# Design review of a helical minibinder against thioredoxin

The binder covered the surface around the active-site loop of thioredoxin from Bacilli, where an exposed tryptophan, a proline and nearby methionines lay among backbone groups open to hydrogen bonding. Every structure and every verdict on binding came from computational prediction rather than measurement.

Target sequence: MVKEITDATFEQETSEGLVLTDFWATWCGPCRMVAPVLEEIQEERGEALKIVKMDVDENPETPGSFGVMSIPTLLIKKDGEVVETIIGYRPKEELDEVINKYV

Starting binder, 76 residues: SEEEEAEERQIRRNYRRQLRMARRARRMLVRAIREAIREGEDEDEIRELVRDLRIREDNEEFFQAYYRRKLRKFAR

This is the structural model for those sequences.
């Protein structure tokens, strides 16, 4: 289950391990295509990957600090360091390829 | 119908919002590329910025196609 996080909890939730953050908004059509793909990946990867999501309208500070200027944007952190930024919709196979670099 | 017109307006509003956001990002990236060239920055750095620009252009094509499909049922 992809956990919803906020500006207040982002650092705590993403500072350790392999964490993928989905930046989205309710009005973003393509973001809705990404959501079920990420739920599937979270279920398959278990504890090897933590997936969280953040609504950019409700939480403007974090997207700004990472230069997120379009949505969907997926930010992958490993042990607190950004290792990938994925802009736009990607099918599961492409996301799996990227994730596999860091597991 | 009134419901169909409202739905169409909402989809068009969402498209415009996403397009504005994407175009702003692209303009900033174009500016960064122009400045990097002017300043004589490393060729590898400029190449990465150009690659980023191409990725954003592909994303714009993707969501434009997405919204075009969503609006097809209202087409004349």
């Amino acid at each position: 289950m992809v956990k919803e996080i906020t500006d207040a909890t982002f650092e705590q939730e993403t500072s350790e391990g392999l964490v993928l953050t989905d930046f989205w908004a309710t009005w973003c059509g393509p973001c809705r295509m990404v959501a079920p793909v990420l739920e599937e990946i979270q279920e398959e990867r278990g504890e090897a990957l933590k997936i969280v999501k953040m609504d950019v309208d409700e939480n403007p500070e974090t997207p700004g600090s990472f230069g997120v200027m379009s949505i969907p944007t997926l930010l992958i952190k490993k042990d607190g360091e950004v290792v990938e930024t994925i802009i736009g919709y990607r099918p599961k196979e492409e996301l799996d390829e990227v994730i596999n670099k860091y597991v | 119908s009134e419901e169909e017109e409202a739905e169409e307006r909402q989809i068009r509003r969402n498209y415009r919002r996403q397009l504005r956001m994407a175009r702003r990002a692209r303009r900033m990236l174009v500016r960064a590329i122009r400045e990097a060239i002017r300043e004589g920055e490393d060729e590898d750095e400029i190449r990465e910025l150009v690659r980023d620009l191409r990725i954003r252009e592909d994303n714009e094509e993707f969501f434009q196609a997405y919204y075009r499909r969503k609006l097809r049922k209202f087409a004349r």

On the binder's first helix, Asn14, Arg17 and Gln18 gathered around target Trp27, while Met21, Ala25 and Met28 lay against target Met69. On its second helix, Ile55 and Arg56 met target Ile87 and Ser70, respectively, and Phe62, Tyr66 and Tyr67 surrounded target Pro30. Each mutant carried substitutions in the best binder so far, called the baseline, and was compared with it.

## 1. Gln18→Arg and Met21→Trp

Applied to the baseline, Gln18→Arg and Met21→Trp were predicted to disfavor binding. Gln18 had touched target Trp27 and Pro30 and hydrogen-bonded to the Ile71 backbone; arginine instead paired with target Asp57. Trp21 reached target Met69 but no longer Ser70 or Ile71. The binder shifted, and new polar contacts on its second helix apparently did not repay the losses around target Trp27.

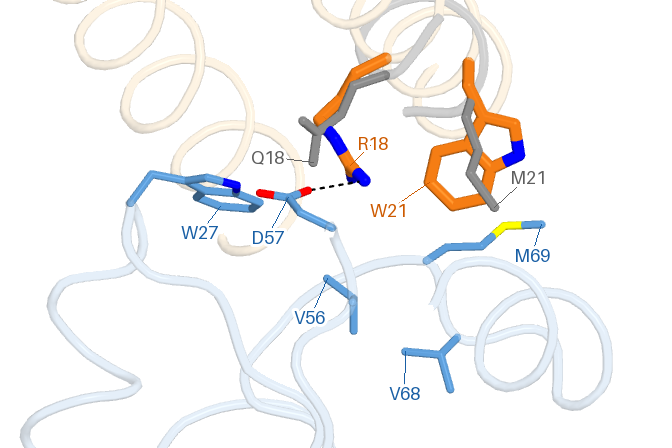
Gln18→Arg and Met21→Trp near target Trp27, Asp57 and Met69, with the old binder laid onto the new pose, old side chains gray, new ones orange and target residues blue. These views use one predicted model apiece and draw its polar contacts as dashes; some don't hold up in repeat predictions, and the text doesn't count them.

## 2. Arg17→Leu, Arg56→Lys and Tyr67→Phe

The mutant with Arg17→Leu, Arg56→Lys and Tyr67→Phe was modelled as a severely compromised binder. The original residues had supplied a salt bridge to target Asp57 and hydrogen bonds to target Ser70 and the Gly29 backbone. Leucine lacks the charge and phenylalanine the hydroxyl, but the mutant could not be placed reliably, so the cause stayed uncertain.

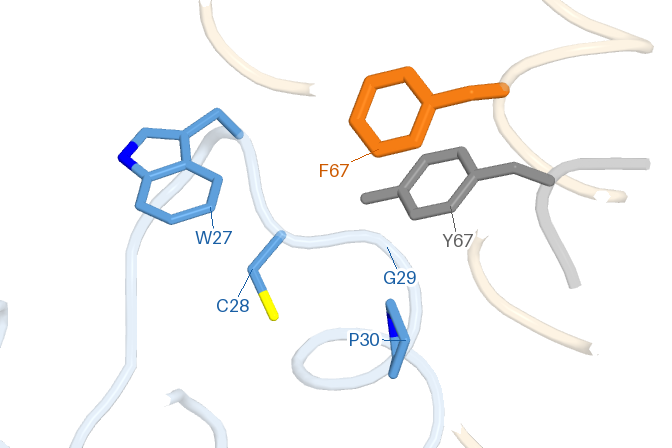
Tyr67→Phe beside the target stretch from Trp27 to Pro30.

## 3. Phe62→Leu and Tyr66→Ile

With Phe62→Leu and Tyr66→Ile, predicted affinity was far lower than the baseline's. Leu62 still met target Tyr89 but gave up Pro30 and Met33. Ile66 touched those two but lost tyrosine's packing and backbone hydrogen bond at target Gly29. This patch seemed to need the reach of aromatic rings as well as their hydrophobicity.

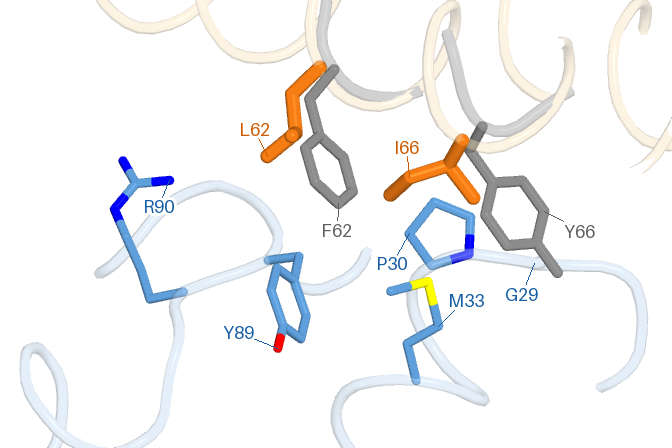
Phe62→Leu and Tyr66→Ile with target Gly29, Pro30, Met33 and Tyr89.

## 4. Asn14→Asp, Met28→Lys and Phe63→Ser

The binder received Asn14→Asp, Met28→Lys and Phe63→Ser, and computed binding declined steeply. Asp14 stayed against target Trp27 but lost the bond to its backbone, consistent with aspartate lacking an amide donor. Lys28 brought a charge beside hydrophobic target Met69, while binder position 63 remained peripheral. These modest changes did not clearly explain so large a decline.

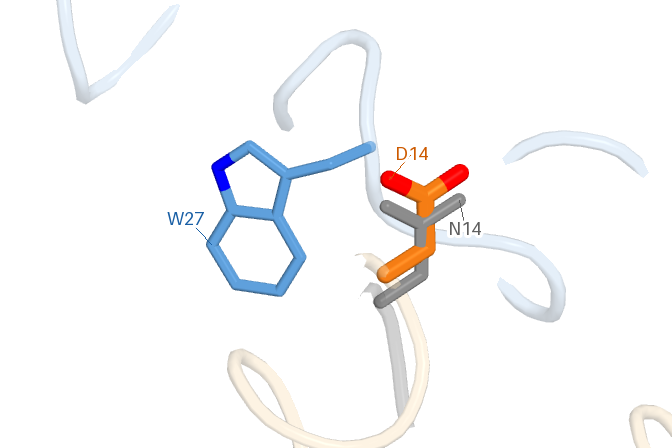
Asn14→Asp beside target Trp27.

## 5. Arg56→Asn and Tyr66→Trp

Together, Arg56→Asn and Tyr66→Trp disfavored binding in the prediction. Asn56 only grazed target Ser70, to which arginine had hydrogen-bonded. Trp66 covered target Gly29, Pro30 and Met33 as tyrosine had, but without the backbone hydrogen bond, and binder Asn14 lost its bond to target Trp27. The polar losses may have outweighed contacts gained elsewhere.

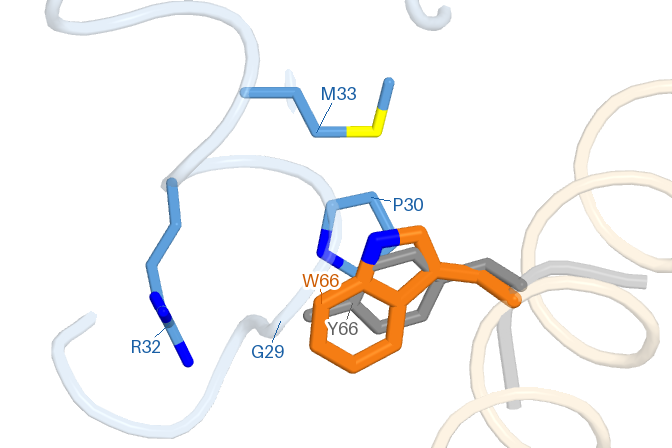
Tyr66→Trp with target Gly29, Pro30, Arg32 and Met33.

## 6. Arg17→Tyr, Met21→Asn and Ala25→Phe

The combination of Arg17→Tyr, Met21→Asn and Ala25→Phe behaved as a much poorer binder in the model. The binder sat differently, with Tyr17 away from target Trp27 and Asp57 and only brushing Pro60. Asn21 kept none of methionine's contacts, although Phe25 still met target Met69. Losing both a charge pair and a central hydrophobic side chain plausibly unseated the first helix.

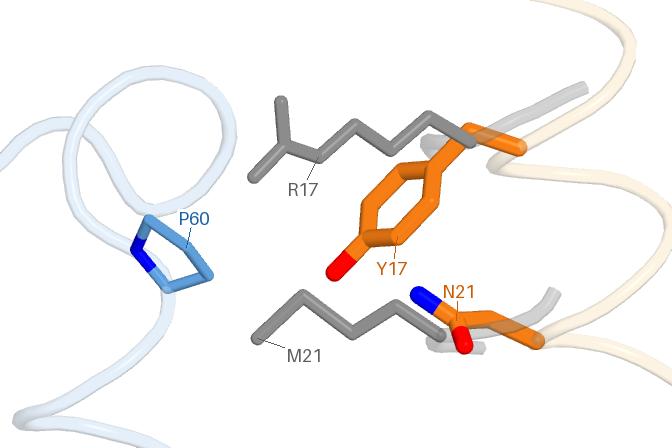
Met21→Asn and Arg17→Tyr with target Pro60, the old binder laid onto the new pose.

## 7. Arg56→Lys and Tyr67→Ile

For Arg56→Lys with Tyr67→Ile, expected affinity fell far below the baseline's. No dependable bound arrangement emerged. Isoleucine cannot reproduce tyrosine's hydrogen bond to the target Gly29 backbone, and lysine may have been a poor stand-in for arginine at target Ser70, but the two effects could not be separated.

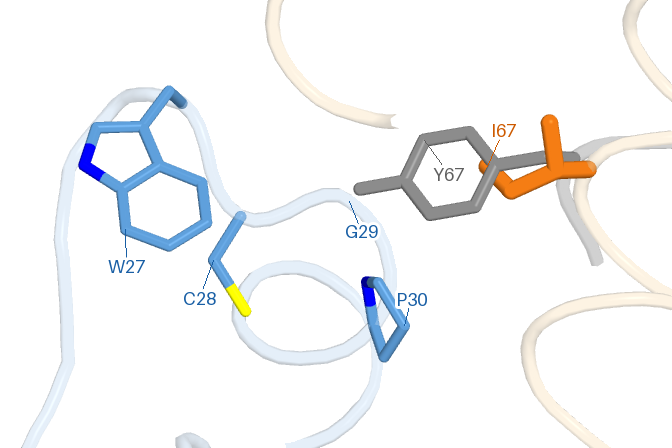
Tyr67→Ile near target Trp27, Gly29 and Pro30, with the mutant laid onto the baseline pose.

## 8. Arg17→His and Arg56→Lys

Arg17→His and Arg56→Lys were introduced, and the predicted outcome was a large decline. Again the binder had no trustworthy placement. Histidine, shorter and mostly neutral, was unlikely to preserve arginine's salt bridge to target Asp57. Lys56 had now appeared in three mutants with this result, which made it suspect, although it was never tested alone.

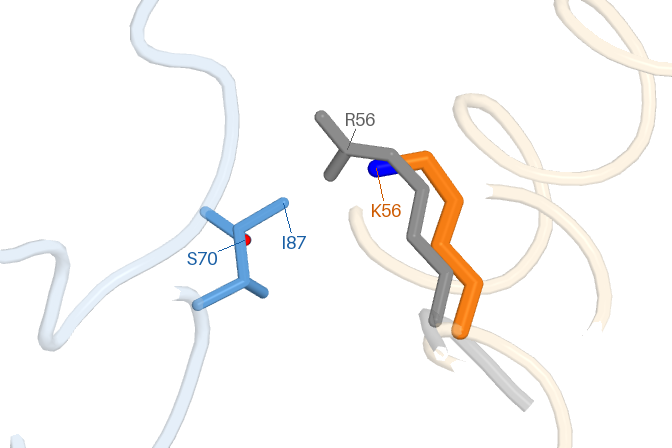
Arg56→Lys near target Ser70 and Ile87, with the mutant laid onto the baseline pose.

## 9. Asn14→Glu, Ala25→Ile and Phe63→Tyr

On the baseline, Asn14→Glu, Ala25→Ile and Phe63→Tyr strongly disfavored modelled binding. The new contacts were too uncertain to read. Glutamate lacks the amide with which Asn14 probably engaged the target Trp27 backbone, and branched isoleucine may have crowded the spot where alanine met target Met69.

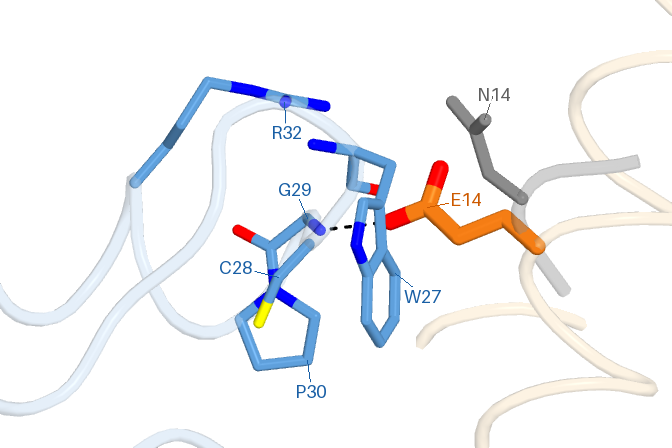
Asn14→Glu with target Trp27, Gly29, Pro30 and Arg32.

## 10. Arg17→Ile, Arg56→Trp and Phe62→Ile

The mutant carrying Arg17→Ile, Arg56→Trp and Phe62→Ile was predicted to be a far weaker binder. It replaced the partners of target Asp57 and Ser70, along with the ring spanning target Pro30, Met33 and Tyr89. With separate parts of the interface disturbed and no reliable pose, no single substitution could be blamed.

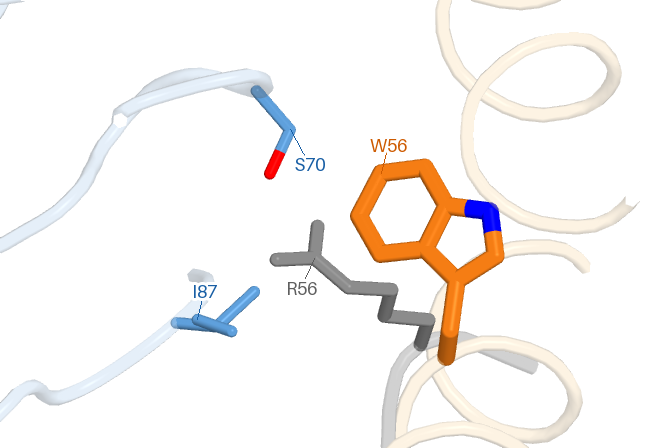
Arg56→Trp near target Ser70 and Ile87, with the mutant laid onto the baseline pose.

## 11. Arg24→Lys, Ala25→Gly and Phe62→Tyr

With Arg24→Lys, Ala25→Gly and Phe62→Tyr, computed affinity was lower than the baseline's. Binder position 24 stayed marginal. Glycine removed the methyl group that had rested on target Met69 and may also have loosened the helix. Tyr62 retained target Pro30 and Tyr89 but lost Met33, so thinner packing on both helices was a plausible cause.

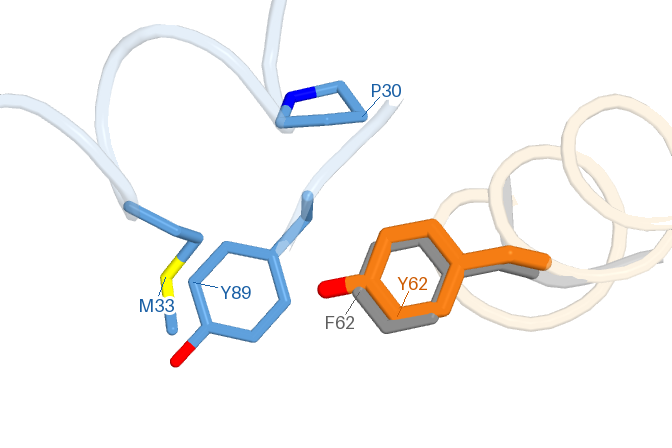
Phe62→Tyr with target Pro30, Met33 and Tyr89.

## 12. Asn59→His and Phe63→Ser

The binder was given Asn59→His and Phe63→Ser, and predicted binding improved. Asn59 had only skimmed the surface, whereas histidine hydrogen-bonded to the target Ile71 backbone and lay against Gly88, whose lack of a side chain leaves room for a ring. Ser63, like phenylalanine, hardly reached target Pro30. The target Trp27 backbone gained a bond from binder Tyr67 and lost the one from Asn14.

The contacts pointed to His59 as the likelier contributor, though it was not isolated. Both substitutions entered the baseline.

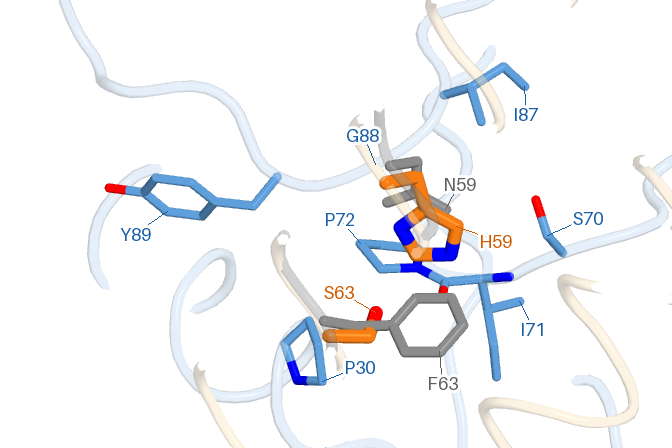
Asn59→His and Phe63→Ser with target Pro30, Ile71, Gly88 and their neighbors.

## 13. Asp52→Leu, Ile55→Ala and Arg56→Asn

Applied to the new baseline, Asp52→Leu, Ile55→Ala and Arg56→Asn were predicted to favor binding. Asp52 had made no lasting contact, but leucine settled onto target Thr85 and Ile87, whose nonpolar groups suit it. Ala55 largely withdrew from target Ile87, while Asn56 preserved arginine's contact there and its hydrogen bond to target Ser70. Binder Arg51 and Asn14 bonded to the target backbone at Thr85 and Trp27, respectively, and binder Leu29 reached target Met69.

Asn56 had missed its hydrogen bond in mutant 5, so its fit apparently depended on its surroundings. All three substitutions were carried forward.

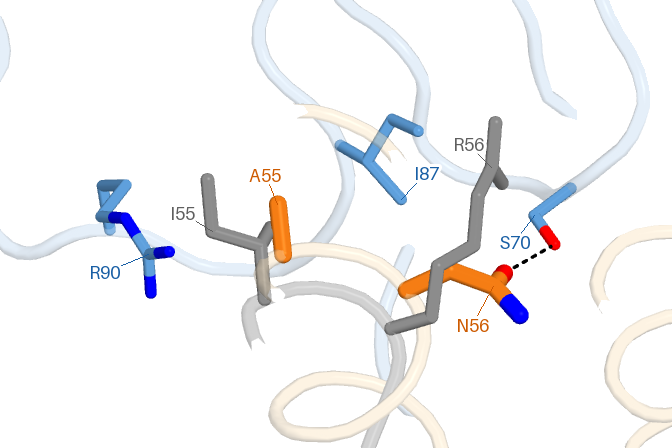
Arg56→Asn and Ile55→Ala with target Ser70, Ile87 and Arg90.

## 14. Gln18→His and Arg26→Glu

The Gln18→His, Arg26→Glu mutant was modelled as a badly compromised binder and could not be positioned with confidence. Gln18 had linked target Trp27, Pro30 and Ile71, whereas Arg26 had no regular target partner. Either the altered central contact or an indirect effect of the charge reversal could have been responsible.

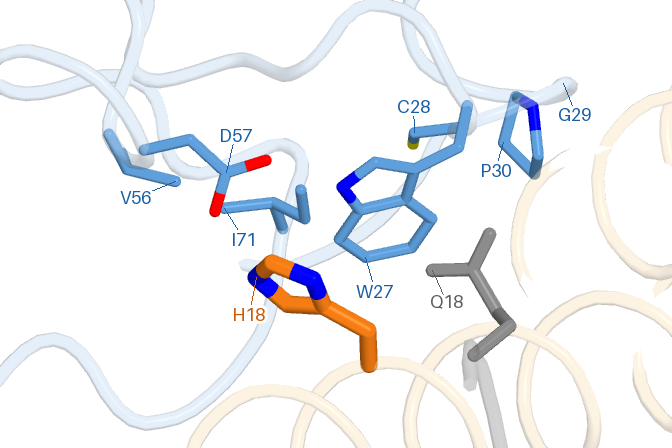
Gln18→His with target Trp27, Pro30, Asp57 and Ile71.

## 15. Asn14→Asp, Leu19→Met and Val30→Arg

For Asn14→Asp, Leu19→Met and Val30→Arg, predicted affinity was similar to that of the baseline, which was retained. Binder positions 19 and 30 stayed out of the interface. Asp14 again touched target Trp27 without bonding to its backbone, suggesting that this bond was dispensable while the other contacts held.

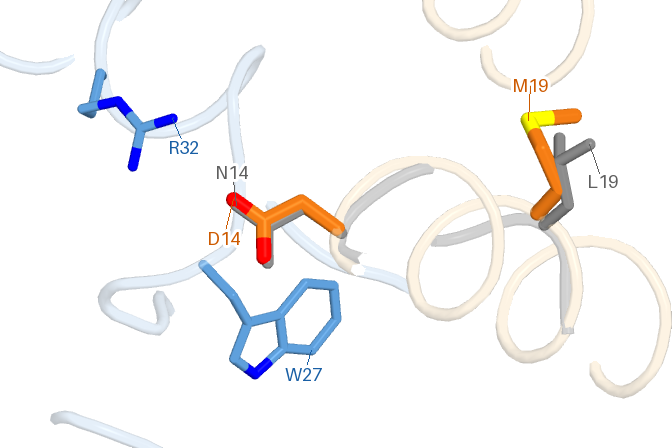
Asn14→Asp and Leu19→Met with target Trp27 and Arg32.

## 16. Arg17→Leu, Leu29→Met and Asn56→Met

Arg17→Leu, Leu29→Met and Asn56→Met were made together, and computed binding dropped sharply. Leu17 and Met56 still lay against target Trp27 and Ile87, but the salt bridge to target Asp57 and the hydrogen bond to Ser70 were gone. Binder Met29 left target Met69, and binder Arg51 lost its bond to target Thr85. Nonpolar contact seemed unable to replace the polar pairings.

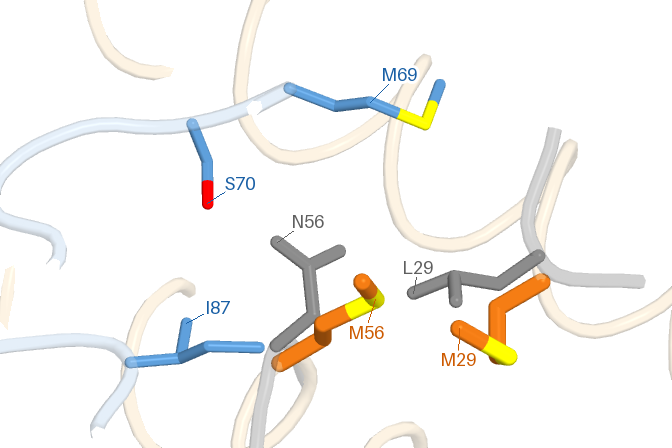
Asn56→Met and Leu29→Met with target Met69, Ser70 and Ile87.

## 17. Gln18→His and Ala22→Leu

Added to the baseline, Gln18→His and Ala22→Leu were neutral for predicted binding and were not kept. His18 reproduced glutamine's contacts, including the bond to the target Ile71 backbone, and added target Cys28. Leu22 stayed at the margin. Binder His59 and Tyr67 gained packing, while Met21 lost touch with target Met69. Histidine could therefore fit here, which cast suspicion on Arg26→Glu, or on the pairing, in mutant 14.

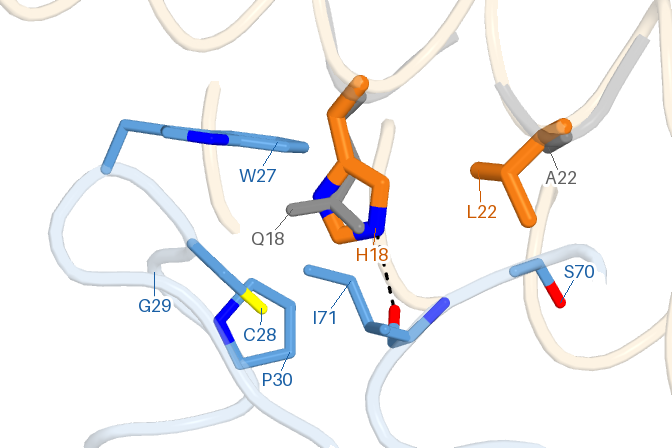
Gln18→His and Ala22→Leu with target Trp27, Cys28, Pro30, Ser70 and Ile71.

## 18. Tyr15→Arg and Ala22→Leu

The mutant with Tyr15→Arg and Ala22→Leu was computed to bind about as well as the baseline, which stood. Position 15 had no stable target partner before or after, and Leu22 only brushed target Ser70, as alanine had. Binder Asn56 lost its bond to that serine, perhaps offset by new packing of binder His59 against target Pro30 and Ile71.

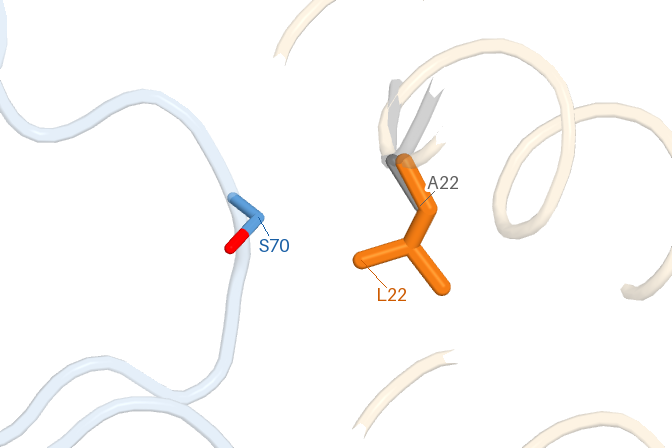
Ala22→Leu beside target Ser70.

## 19. Asn14→Asp and Gln18→His

With Asn14→Asp and Gln18→His, expected affinity was far lower than the baseline's. Both residues still touched target Trp27, and His18 also Pro30, but the hydrogen bonds to the target backbone at Trp27 and Ile71 disappeared. Each substitution had been tolerated in another mutant, which suggested that the first helix could spare the bond from position 14 but not both at once.

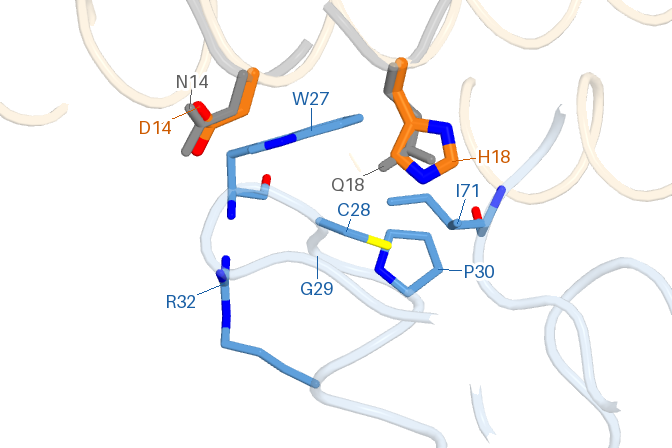
Gln18→His and Asn14→Asp with target Trp27, Pro30, Arg32 and Ile71.

## The final design and what the target favored

The best design was mutant 13, which carried Asp52→Leu, Ile55→Ala, Arg56→Asn, Asn59→His and Phe63→Ser, all on the second helix. It was predicted to bind far better than the start, with a confidently modelled interface.

Final sequence: SEEEEAEERQIRRNYRRQLRMARRARRMLVRAIREAIREGEDEDEIRELVRLLRANEDHEEFSQAYYRRKLRKFAR

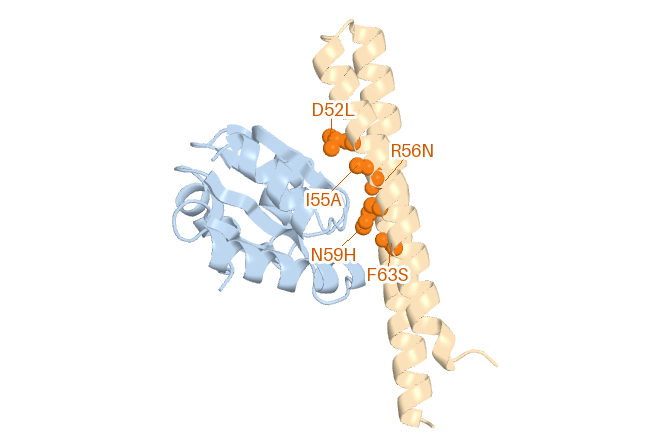
The final complex, with the target pale blue, the binder pale orange and side chains that differ from the start as orange spheres.

The predictions favored a binder that combined hydrophobic cover with hydrogen bonds to the target's exposed backbone. On the first helix, that meant amides at positions 14 and 18 for the backbone of target Trp27 and Ile71, and arginine at 17 to lie along target Trp27 and pair with Asp57. Nonpolar side chains at binder positions 21, 25, 28 and 29 surrounded target Met69.

On the second helix, the favored set was leucine at 52 over target Thr85 and Ile87, a hydrogen-bonding asparagine or arginine at 56 near target Ser70, and histidine at 59 reaching the target Ile71 backbone. Binder Arg51 added a backbone bond at target Thr85. Binder Phe62, Tyr66 and Tyr67 formed an aromatic cover around target Pro30, with Tyr67 also bonding to the adjacent backbone.

Predicted binding suffered in every mutant that replaced binder Arg17, Met21 or any of those three aromatics, or that put lysine or a large hydrophobic residue at 56. It also fell when both first-helix amides went together. Because substitutions always came in groups, these were patterns rather than isolated effects. The predictions favored preserving that core and adding contacts along the second helix, toward the target's Ile71 backbone and the stretch from Thr85 to Gly88.